Client: The target is a bacterial DUF1579 domain-containing protein: MSTHARFGFRAAVCFLVLGGLMPSWAQSAPCDQPEARQFDFWAGKWDVYEKGEQVGFNHISIIQGGCTLLEEYHGVKGPFEGKSFNYYDPSDTSWHQVWVDNSGTRLHLVGGFDGERMVMSGSRLSKGAAVIDRIAWTPHPDGTVRQVWDYSRDEGKTFTIVFDGLYRPHPDGSD

The starting nanobody, numbered sequentially along its chain, is: QVQLVESGGGLVQPGRSLRLSCAASGYSVIGLSMAWYRQAPGKQRELVASINLNGIINYADSVKGRFTISRDNGKNTVYLQMNSLKPEDTAVYYCNVMYFNYWGQGTQVTVSS

In silico complex, binder last:
């Protein structure tokens, strides 16, 4: 009697192989929360201008599966360069930037997206006195980004603008 | 637009002092990372002194103990006090806003023995 001829359906092996084609919808990926995309408008290759004069180049890439924006900045015609990591941390519900550069500067900024712009701030010491840095990034419908940096030397009572710049998409003819 | 204007250069004998000034106009950028550079004829521009956002000061080894960088945010001005000047300090001196890579026109310092 031949009830035993389940030959290759031990090709349950084959069934197991099919089981290996699990749908990607079965679990969420790290850093896939909506807040993690709030700064994506800053991703790109940029020519950075202040009052019509180019001051630098900035390349922001989305890396690490969407968990991080990497900034790579360099000044036009000079040796200055800096980098930052930017990320949303769901444990504190905030955006973070860690900046380092070849002048030895270290900054840590914290903030978030307010529905119109990304705003981050952080405290530092300068010769023992506290300074608050504040940076705002505003996306524009024409594909530009405005960046305003100001700081306070009086515990946030008044702020002085030190940079008001415009990011224009770098002409990428082949890039 | 930010403009940087250096002043205070001149011709001096070895061992004397000069104080350079860099006045910024436009935004109040003197509180940012600022630097003094110099360039002698036929040489590359070199860092002399810098003060960063955190107030950390750096000097080239050749000027340590003789030169002092400082800033006055109220006057929007950066200074370079140059003491015990040597013929090797002869150069055009430039101030620079590091983040924006802007340079002034420079001021000549000549130390003649």
């Amino acid at each position: 009697m031949s009830t035993h001829a389940r030959f290759g359906f031990r090709a349950a092996v084959c069934f197991l192989v099919l089981g290996g084609l699990m749908p990607s919808w079965a679990q969420s990926a790290p850093c896939d929360q909506p807040e993690a995309r709030q700064f994506d408008f800053w991703a790109g290759k940029w020519d950075v201008y202040e009052k019509g004069e180019q001051v630098g180049f900035n390349h922001i890439s989305i890396i690490q599966g969407g968990c991080t924006l990497l900034e790579e900045y360099h000044g036009v015609k000079g040796p200055f360069e800096g980098k930052s990591f930017n990320y949303y941390d769901p444990s504190d519900t905030s955006w973070h930037q860690v900046w380092v550069d070849n002048s030895g500067t270290r900054l840590h900024l914290v903030g978030g997206f307010d529905g119109e712009r990304m705003v981050m701030s952080g405290s530092r010491l300068s010769k023992g006195a506290a300074v608050i840095d504040r940076i705002a990034w505003t996306p524009h419908p024409d594909g530009t980004v405005r960046q305003v940096w100001d700081y306070s030397r009086d515990e946030g009572k008044t702020f002085t603008i030190v940079f008001d710049g415009l990011y224009r998409p770098h002409p990428d003819g082949s890039d | 637009q930010v403009q940087l204007v250096e002043s205070g250069g001149g011709l001096v004998q070895p061992g004397r002092s000069l104080r350079l000034s860099c006045a910024a106009s436009g935004y109040s950028v003197i509180g940012l990372s600022m630097a003094w550079y110099r360039q002698a004829p036929g040489k590359q521009r070199e860092l002399v002194a810098s003060i960063n956002l955190n107030g950390i000061i750096n000097y080239a080894d050749s000027v340590k103990g003789r030169f002092t960088i400082s800033r006055d945010n109220g006057k929007n001005t950066v200074y370079l006090q140059m003491n015990s000047l040597k013929p090797e300090d002869t150069a055009v001196y430039y101030c620079n806003v590091m983040y924006f890579n802007y340079w002034g026109q420079g001021t000549q310092v000549t130390v003649s023995s």

Consultant: All structures and binding changes here come from a model's predictions of each variant's interface, not from measurements.

Client: If we put arginine in place of the binder's Tyr102, do we lose affinity?

Consultant: Yes, predicted affinity falls. This CDR3 tyrosine rests against the target's Val55, a greasy neighbour that probably suits a ring better than a charge. The arginine variant has no reliable pose.

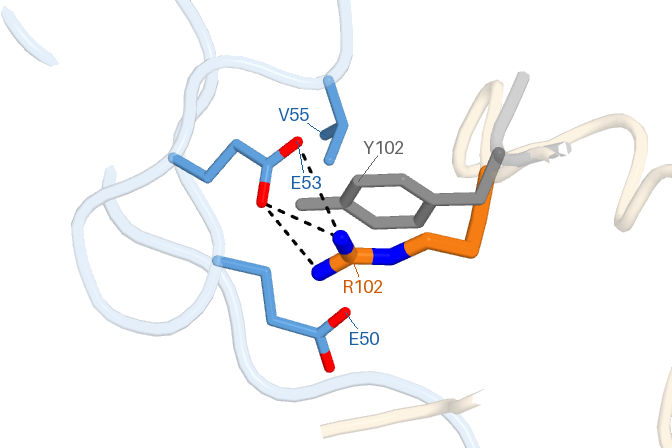
Arginine in place of binder Tyr102 (old side chain gray, new orange), with target Glu50, Glu53 and Val55 in blue. Here and below, any dashes link polar atoms that lie close in one sampled model; the text follows the consensus of the predictions, so the two can differ.

Client: Predict how arginine in place of the binder's Gly55 affects complex formation.

Consultant: It is predicted to be disfavoured. This CDR2 glycine only grazes target Leu125, Ser126 and Lys127. Arginine leaves the pose uncertain, perhaps because it brings a long positive side chain near that lysine.

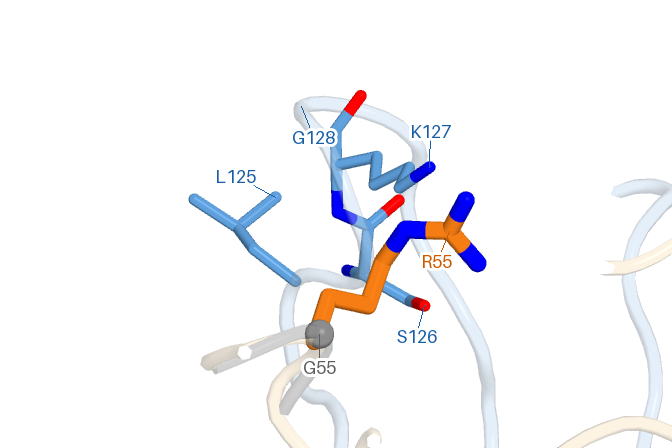
Arginine in place of binder Gly55, laid onto the earlier pose, by target Leu125, Ser126 and Lys127.

Client: Is the variant with tyrosine in place of the binder's Asn54 predicted to bind more strongly?

Consultant: No, it appears weaker. The CDR2 asparagine hydrogen-bonds to the backbone of target Arg106. No dependable pose emerges with tyrosine, so I can't say what replaces that bond.

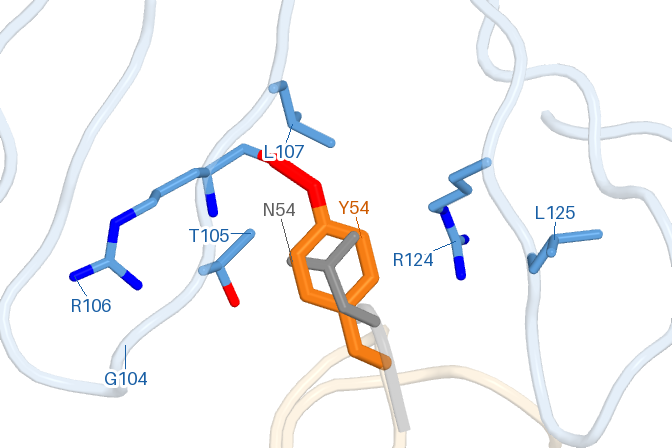
Tyrosine in place of binder Asn54, near target Thr105, Arg106 and Arg124.

Client: Is aspartate in place of the binder's Ser28 an upgrade or a downgrade?

Consultant: A predicted upgrade. The CDR1 serine hardly reaches the target, whereas aspartate lies against target Thr160 and hydrogen-bonds to target Tyr151 through both side chain and backbone. Nearby target Arg153 may also welcome the negative charge. Binder Phe100 gains contact with target Trp149, and this design becomes the baseline.

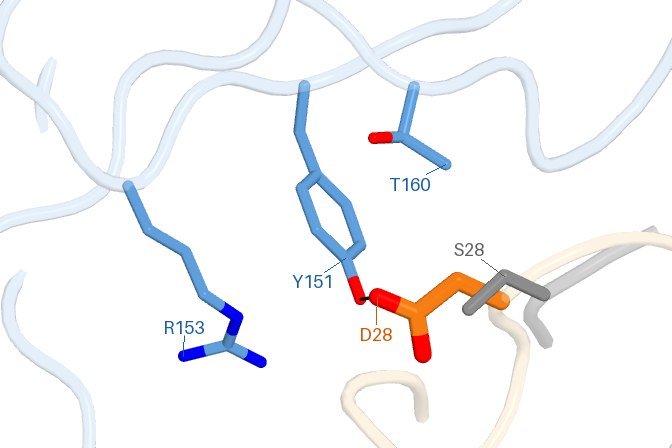
Aspartate in place of binder Ser28, with target Tyr151, Arg153 and Thr160.

Client: What's the verdict on tryptophan in place of the binder's Leu53?

Consultant: Unfavourable: much weaker predicted binding. This CDR2 leucine nestles among target Thr105, Leu107, Arg124 and Trp149, with its backbone bonded to the threonine and arginine. Tryptophan is probably too large for that space, and the model cannot settle on a pose.

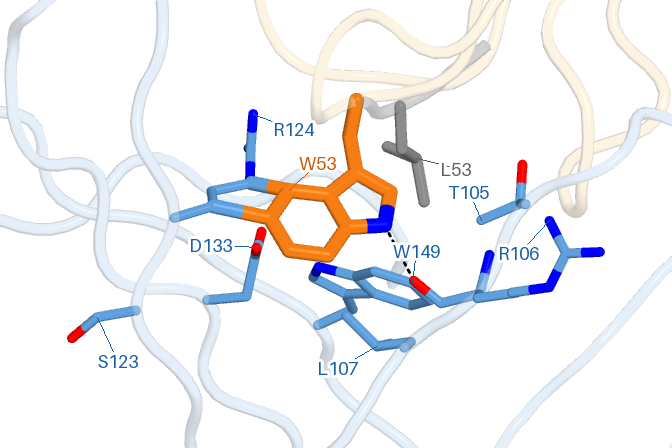
Tryptophan in place of binder Leu53, among target Thr105, Leu107, Arg124 and Trp149.

Client: Does serine in place of the binder's Asn101 cost us affinity?

Consultant: No, we're predicted to gain it. In the baseline, this CDR3 asparagine only leans on target Val76 and Lys77. The shorter serine hydrogen-bonds to both their backbones, suggesting a closer fit to this loop, and binder Trp103 also bonds to that lysine's backbone. Serine joins Asp28 in the baseline.

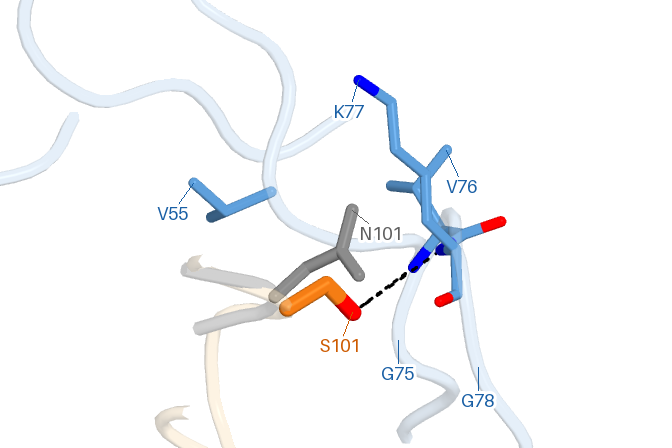
Serine in place of binder Asn101, beside target Val76 and Lys77.

Client: What do you expect for complex formation with methionine in place of the binder's Tyr99?

Consultant: It is predicted to be strongly favoured. The CDR3 tyrosine contacts target Phe80 and Trp149 and hydrogen-bonds to target Trp99 and Asp101. Methionine gives up those bonds but presses against all three aromatics, keeping the backbone bond to target Tyr73. A flexible, nonpolar chain seems to fit this pocket better, even though binder Asp28 loses a salt bridge to target Arg153. We carry Met99 forward.

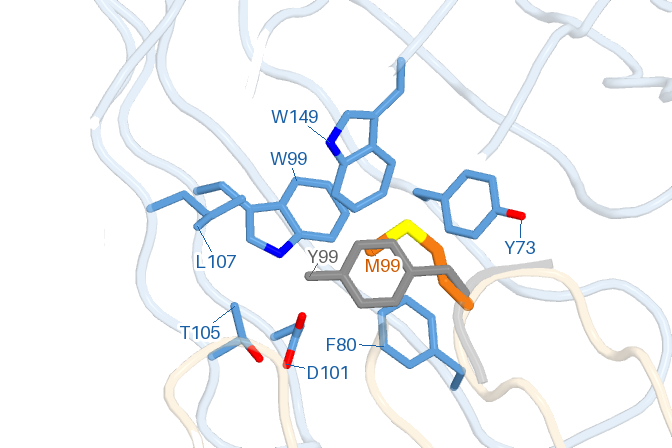
Methionine in place of binder Tyr99, among target Tyr73, Phe80, Trp99, Asp101 and Trp149.

Client: Is binding predicted to strengthen with isoleucine in place of the binder's Gly31?

Consultant: No, it appears comparable. Glycine barely meets the target from CDR1, while isoleucine reaches target Tyr151 and Val162. Binder Asp28 also settles against that tyrosine, but binder Asn73 loses its hydrogen bond to target Arg153, possibly offsetting the gains. Glycine stays.

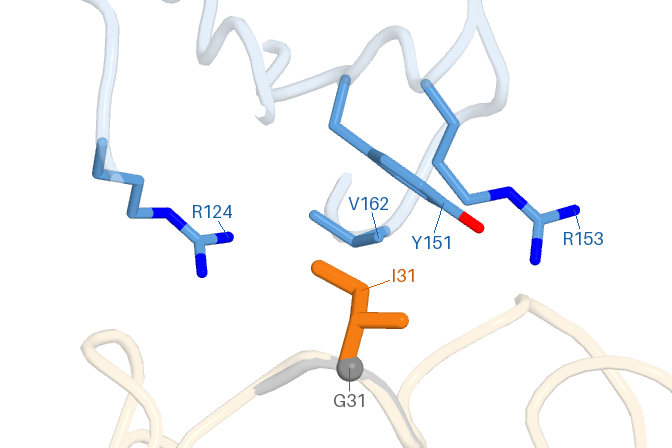
Isoleucine in place of binder Gly31, near target Tyr151, Arg153 and Val162.

Client: Upgrade or downgrade: isoleucine in place of the binder's Phe100?

Consultant: A predicted downgrade. The CDR3 ring spans target Val55, Trp149 and Phe163. Isoleucine is also hydrophobic but misses the tryptophan, so reach probably matters. Binder Ser33 also loses its hydrogen bond to target Ser103.

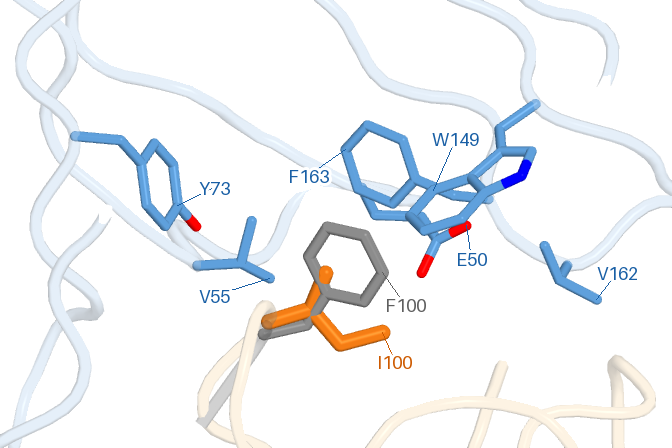
Isoleucine in place of binder Phe100, with target Val55, Trp149 and Phe163.

Client: What's the verdict on tyrosine in place of the binder's Asn54, now on the current baseline?

Consultant: Unfavourable again: weaker predicted binding. Tyrosine keeps the bond to target Arg106's backbone, lies against target Arg106 and Arg124, and adds a backbone bond with target Lys127. Binder Asn73 loses its bond to target Arg153, but the contacts don't clearly explain the decline.

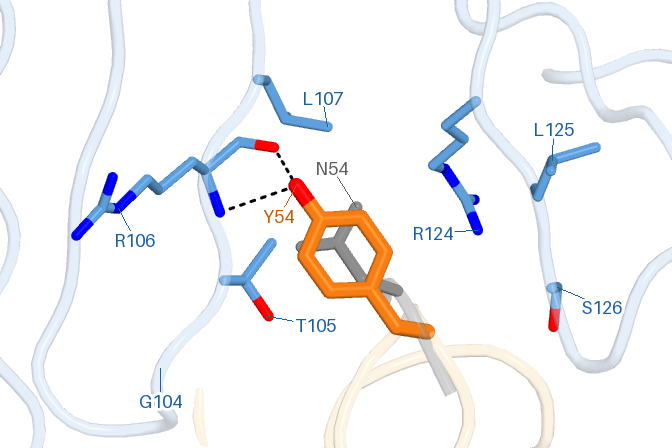
Tyrosine in place of binder Asn54, beside target Arg106 and Arg124.

Client: Do we lose affinity with leucine in place of the binder's Asn54?

Consultant: No, predicted affinity is kept. Leucine drops the bond to target Arg106 but touches target Arg124 and makes a backbone bond with target Lys127. Binder Ser33 loses its bond to target Thr105. The trade looks even, so the baseline stands.

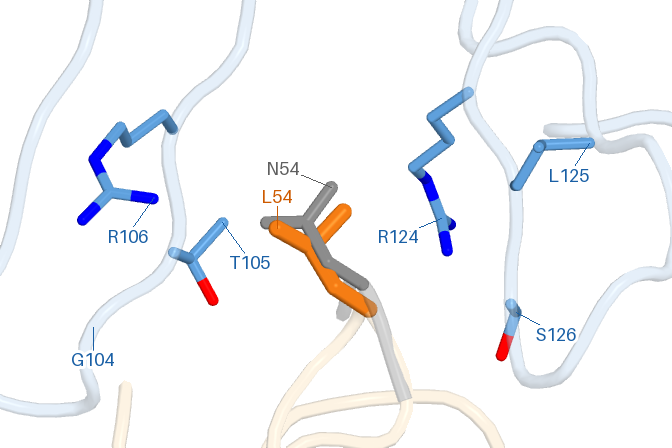
Leucine in place of binder Asn54, near target Thr105, Arg106 and Arg124.

Client: Predict complex formation with methionine in place of the binder's Ile51.

Consultant: It is predicted to be essentially unaffected. Either side chain at this CDR2 position merely brushes target Lys127, leaving little to gain or lose. We keep isoleucine.

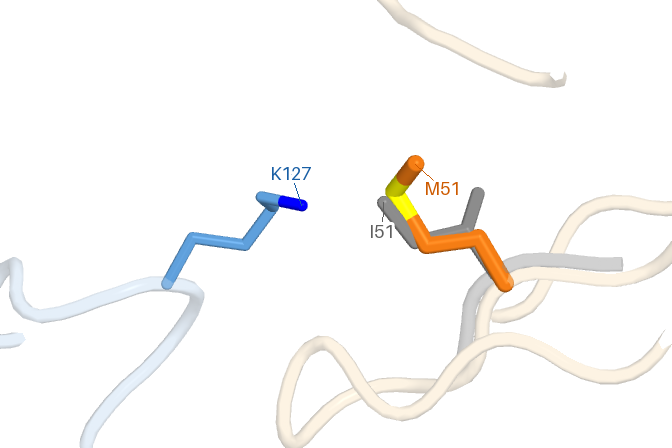
Methionine in place of binder Ile51, near target Lys127.

Client: Is the variant with tryptophan in place of the binder's Asn52 predicted to bind more strongly?

Consultant: No, it appears far weaker. This CDR2 asparagine hydrogen-bonds to the backbones of target Ser103 and Gly104. A bulky indole probably cannot reproduce that close polar fit, and no trustworthy pose results.

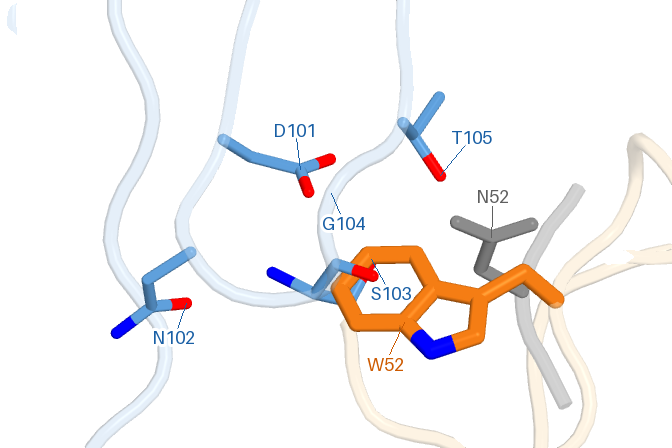
Tryptophan in place of binder Asn52, laid onto the earlier pose, by target Ser103 and Gly104.

Client: Is aspartate in place of the binder's Gly55 an upgrade or a downgrade?

Consultant: Neither; a predicted sideways move. Where glycine made glancing contact, aspartate hydrogen-bonds to target Ser126 and the backbone of target Lys127. Binder Arg71 gains a bond to that lysine, while binder Asn73 loses its bond to target Arg153. Acid seems better tolerated here than arginine was, but glycine stays.

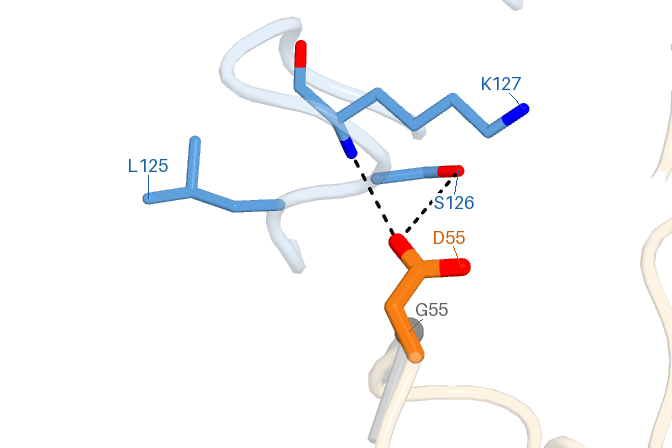
Aspartate in place of binder Gly55, with target Ser126 and Lys127.

Client: And the verdict on glutamine in place of the binder's Asn54?

Consultant: Indifferent: no real predicted change. The longer amide preserves the bond to target Arg106's backbone and adds contact with target Thr105. With leucine also tolerated, this position seems to accept medium-sized chains, polar or not. Asparagine remains.

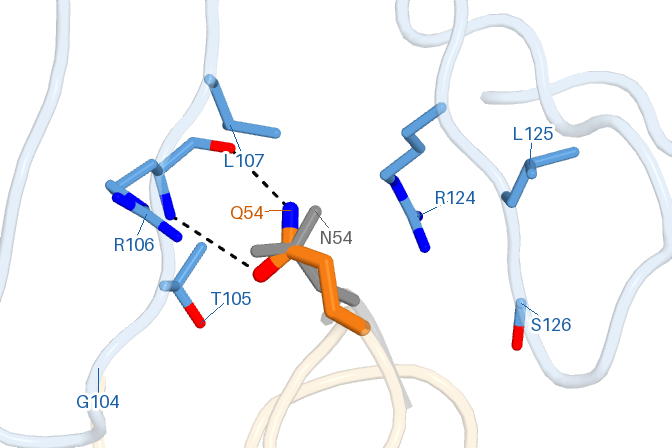
Glutamine in place of binder Asn54, beside target Thr105 and Arg106.

Client: If we put tryptophan in place of the binder's Tyr27, do we lose affinity?

Consultant: No, predicted affinity holds. The CDR1 tyrosine lies across target Glu50 and the strand from Ile161 to Asp164. Tryptophan covers much the same surface, bonding to target Glu50 and reaching Lys51 while losing Phe163. Either ring seems to serve, and tyrosine stays.

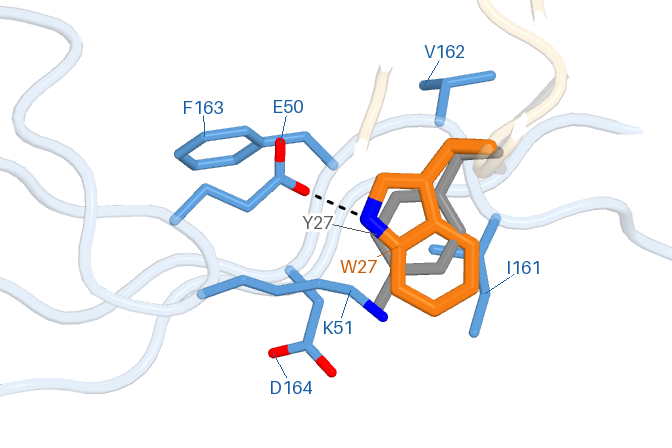
Tryptophan in place of binder Tyr27, with target Glu50, Lys51 and Ile161 through Asp164.

Client: What do you predict for complex formation with tryptophan in place of the binder's Met99?

Consultant: It is predicted to be strongly disfavoured. The new ring retains methionine's contacts with target Tyr73, Phe80 and Trp149 but loses the target's Trp99. Binder Ser33, Asn73 and Ser101 each lose a hydrogen bond too, suggesting that the rigid bulk shifts the whole interface.

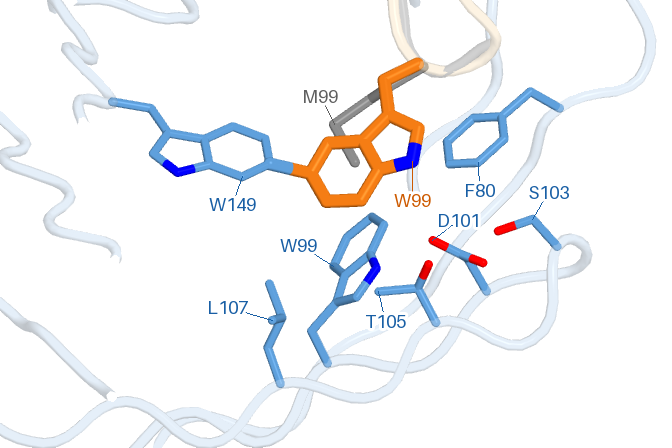
Tryptophan in place of binder Met99, among target Phe80, Trp99 and Trp149.

Client: Which design comes out best, and what does this target want?

Consultant: The best carries three mutations, Asp28, Ser101 and Met99, and is predicted to bind far better than the start, with a confident interface: QVQLVESGGGLVQPGRSLRLSCAASGYDVIGLSMAWYRQAPGKQRELVASINLNGIINYADSVKGRFTISRDNGKNTVYLQMNSLKPEDTAVYYCNVMMFSYWGQGTQVTVSS

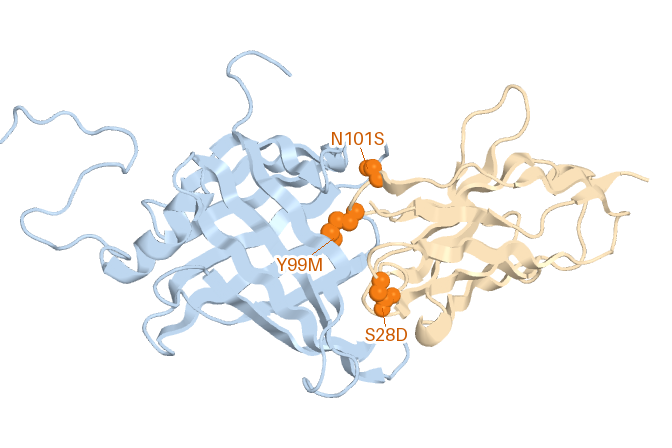
The final complex, target pale blue and binder pale orange, with side chains that differ from the start as orange spheres.

Consultant: The predictions favour well-fitted hydrophobic side chains around target Trp149: on the binder, flexible methionine at 99, leucine at 53 and phenylalanine at 100. They also favour aromatic rings at binder positions 27 and 102, and compact polar residues where the binder meets target loop backbones, namely Asn52 and Ser101. Aspartate is preferred to serine at binder position 28, though in the final model it only rests against target Thr160.

The mutations to avoid on the binder are tryptophan at 52, 53 or 99, tyrosine at 54, arginine at 55 or 102, and isoleucine at 100. Extra contacts at its positions 31, 54 and 55 bring no predicted gain, so fit appears to matter more than simply touching more of the target.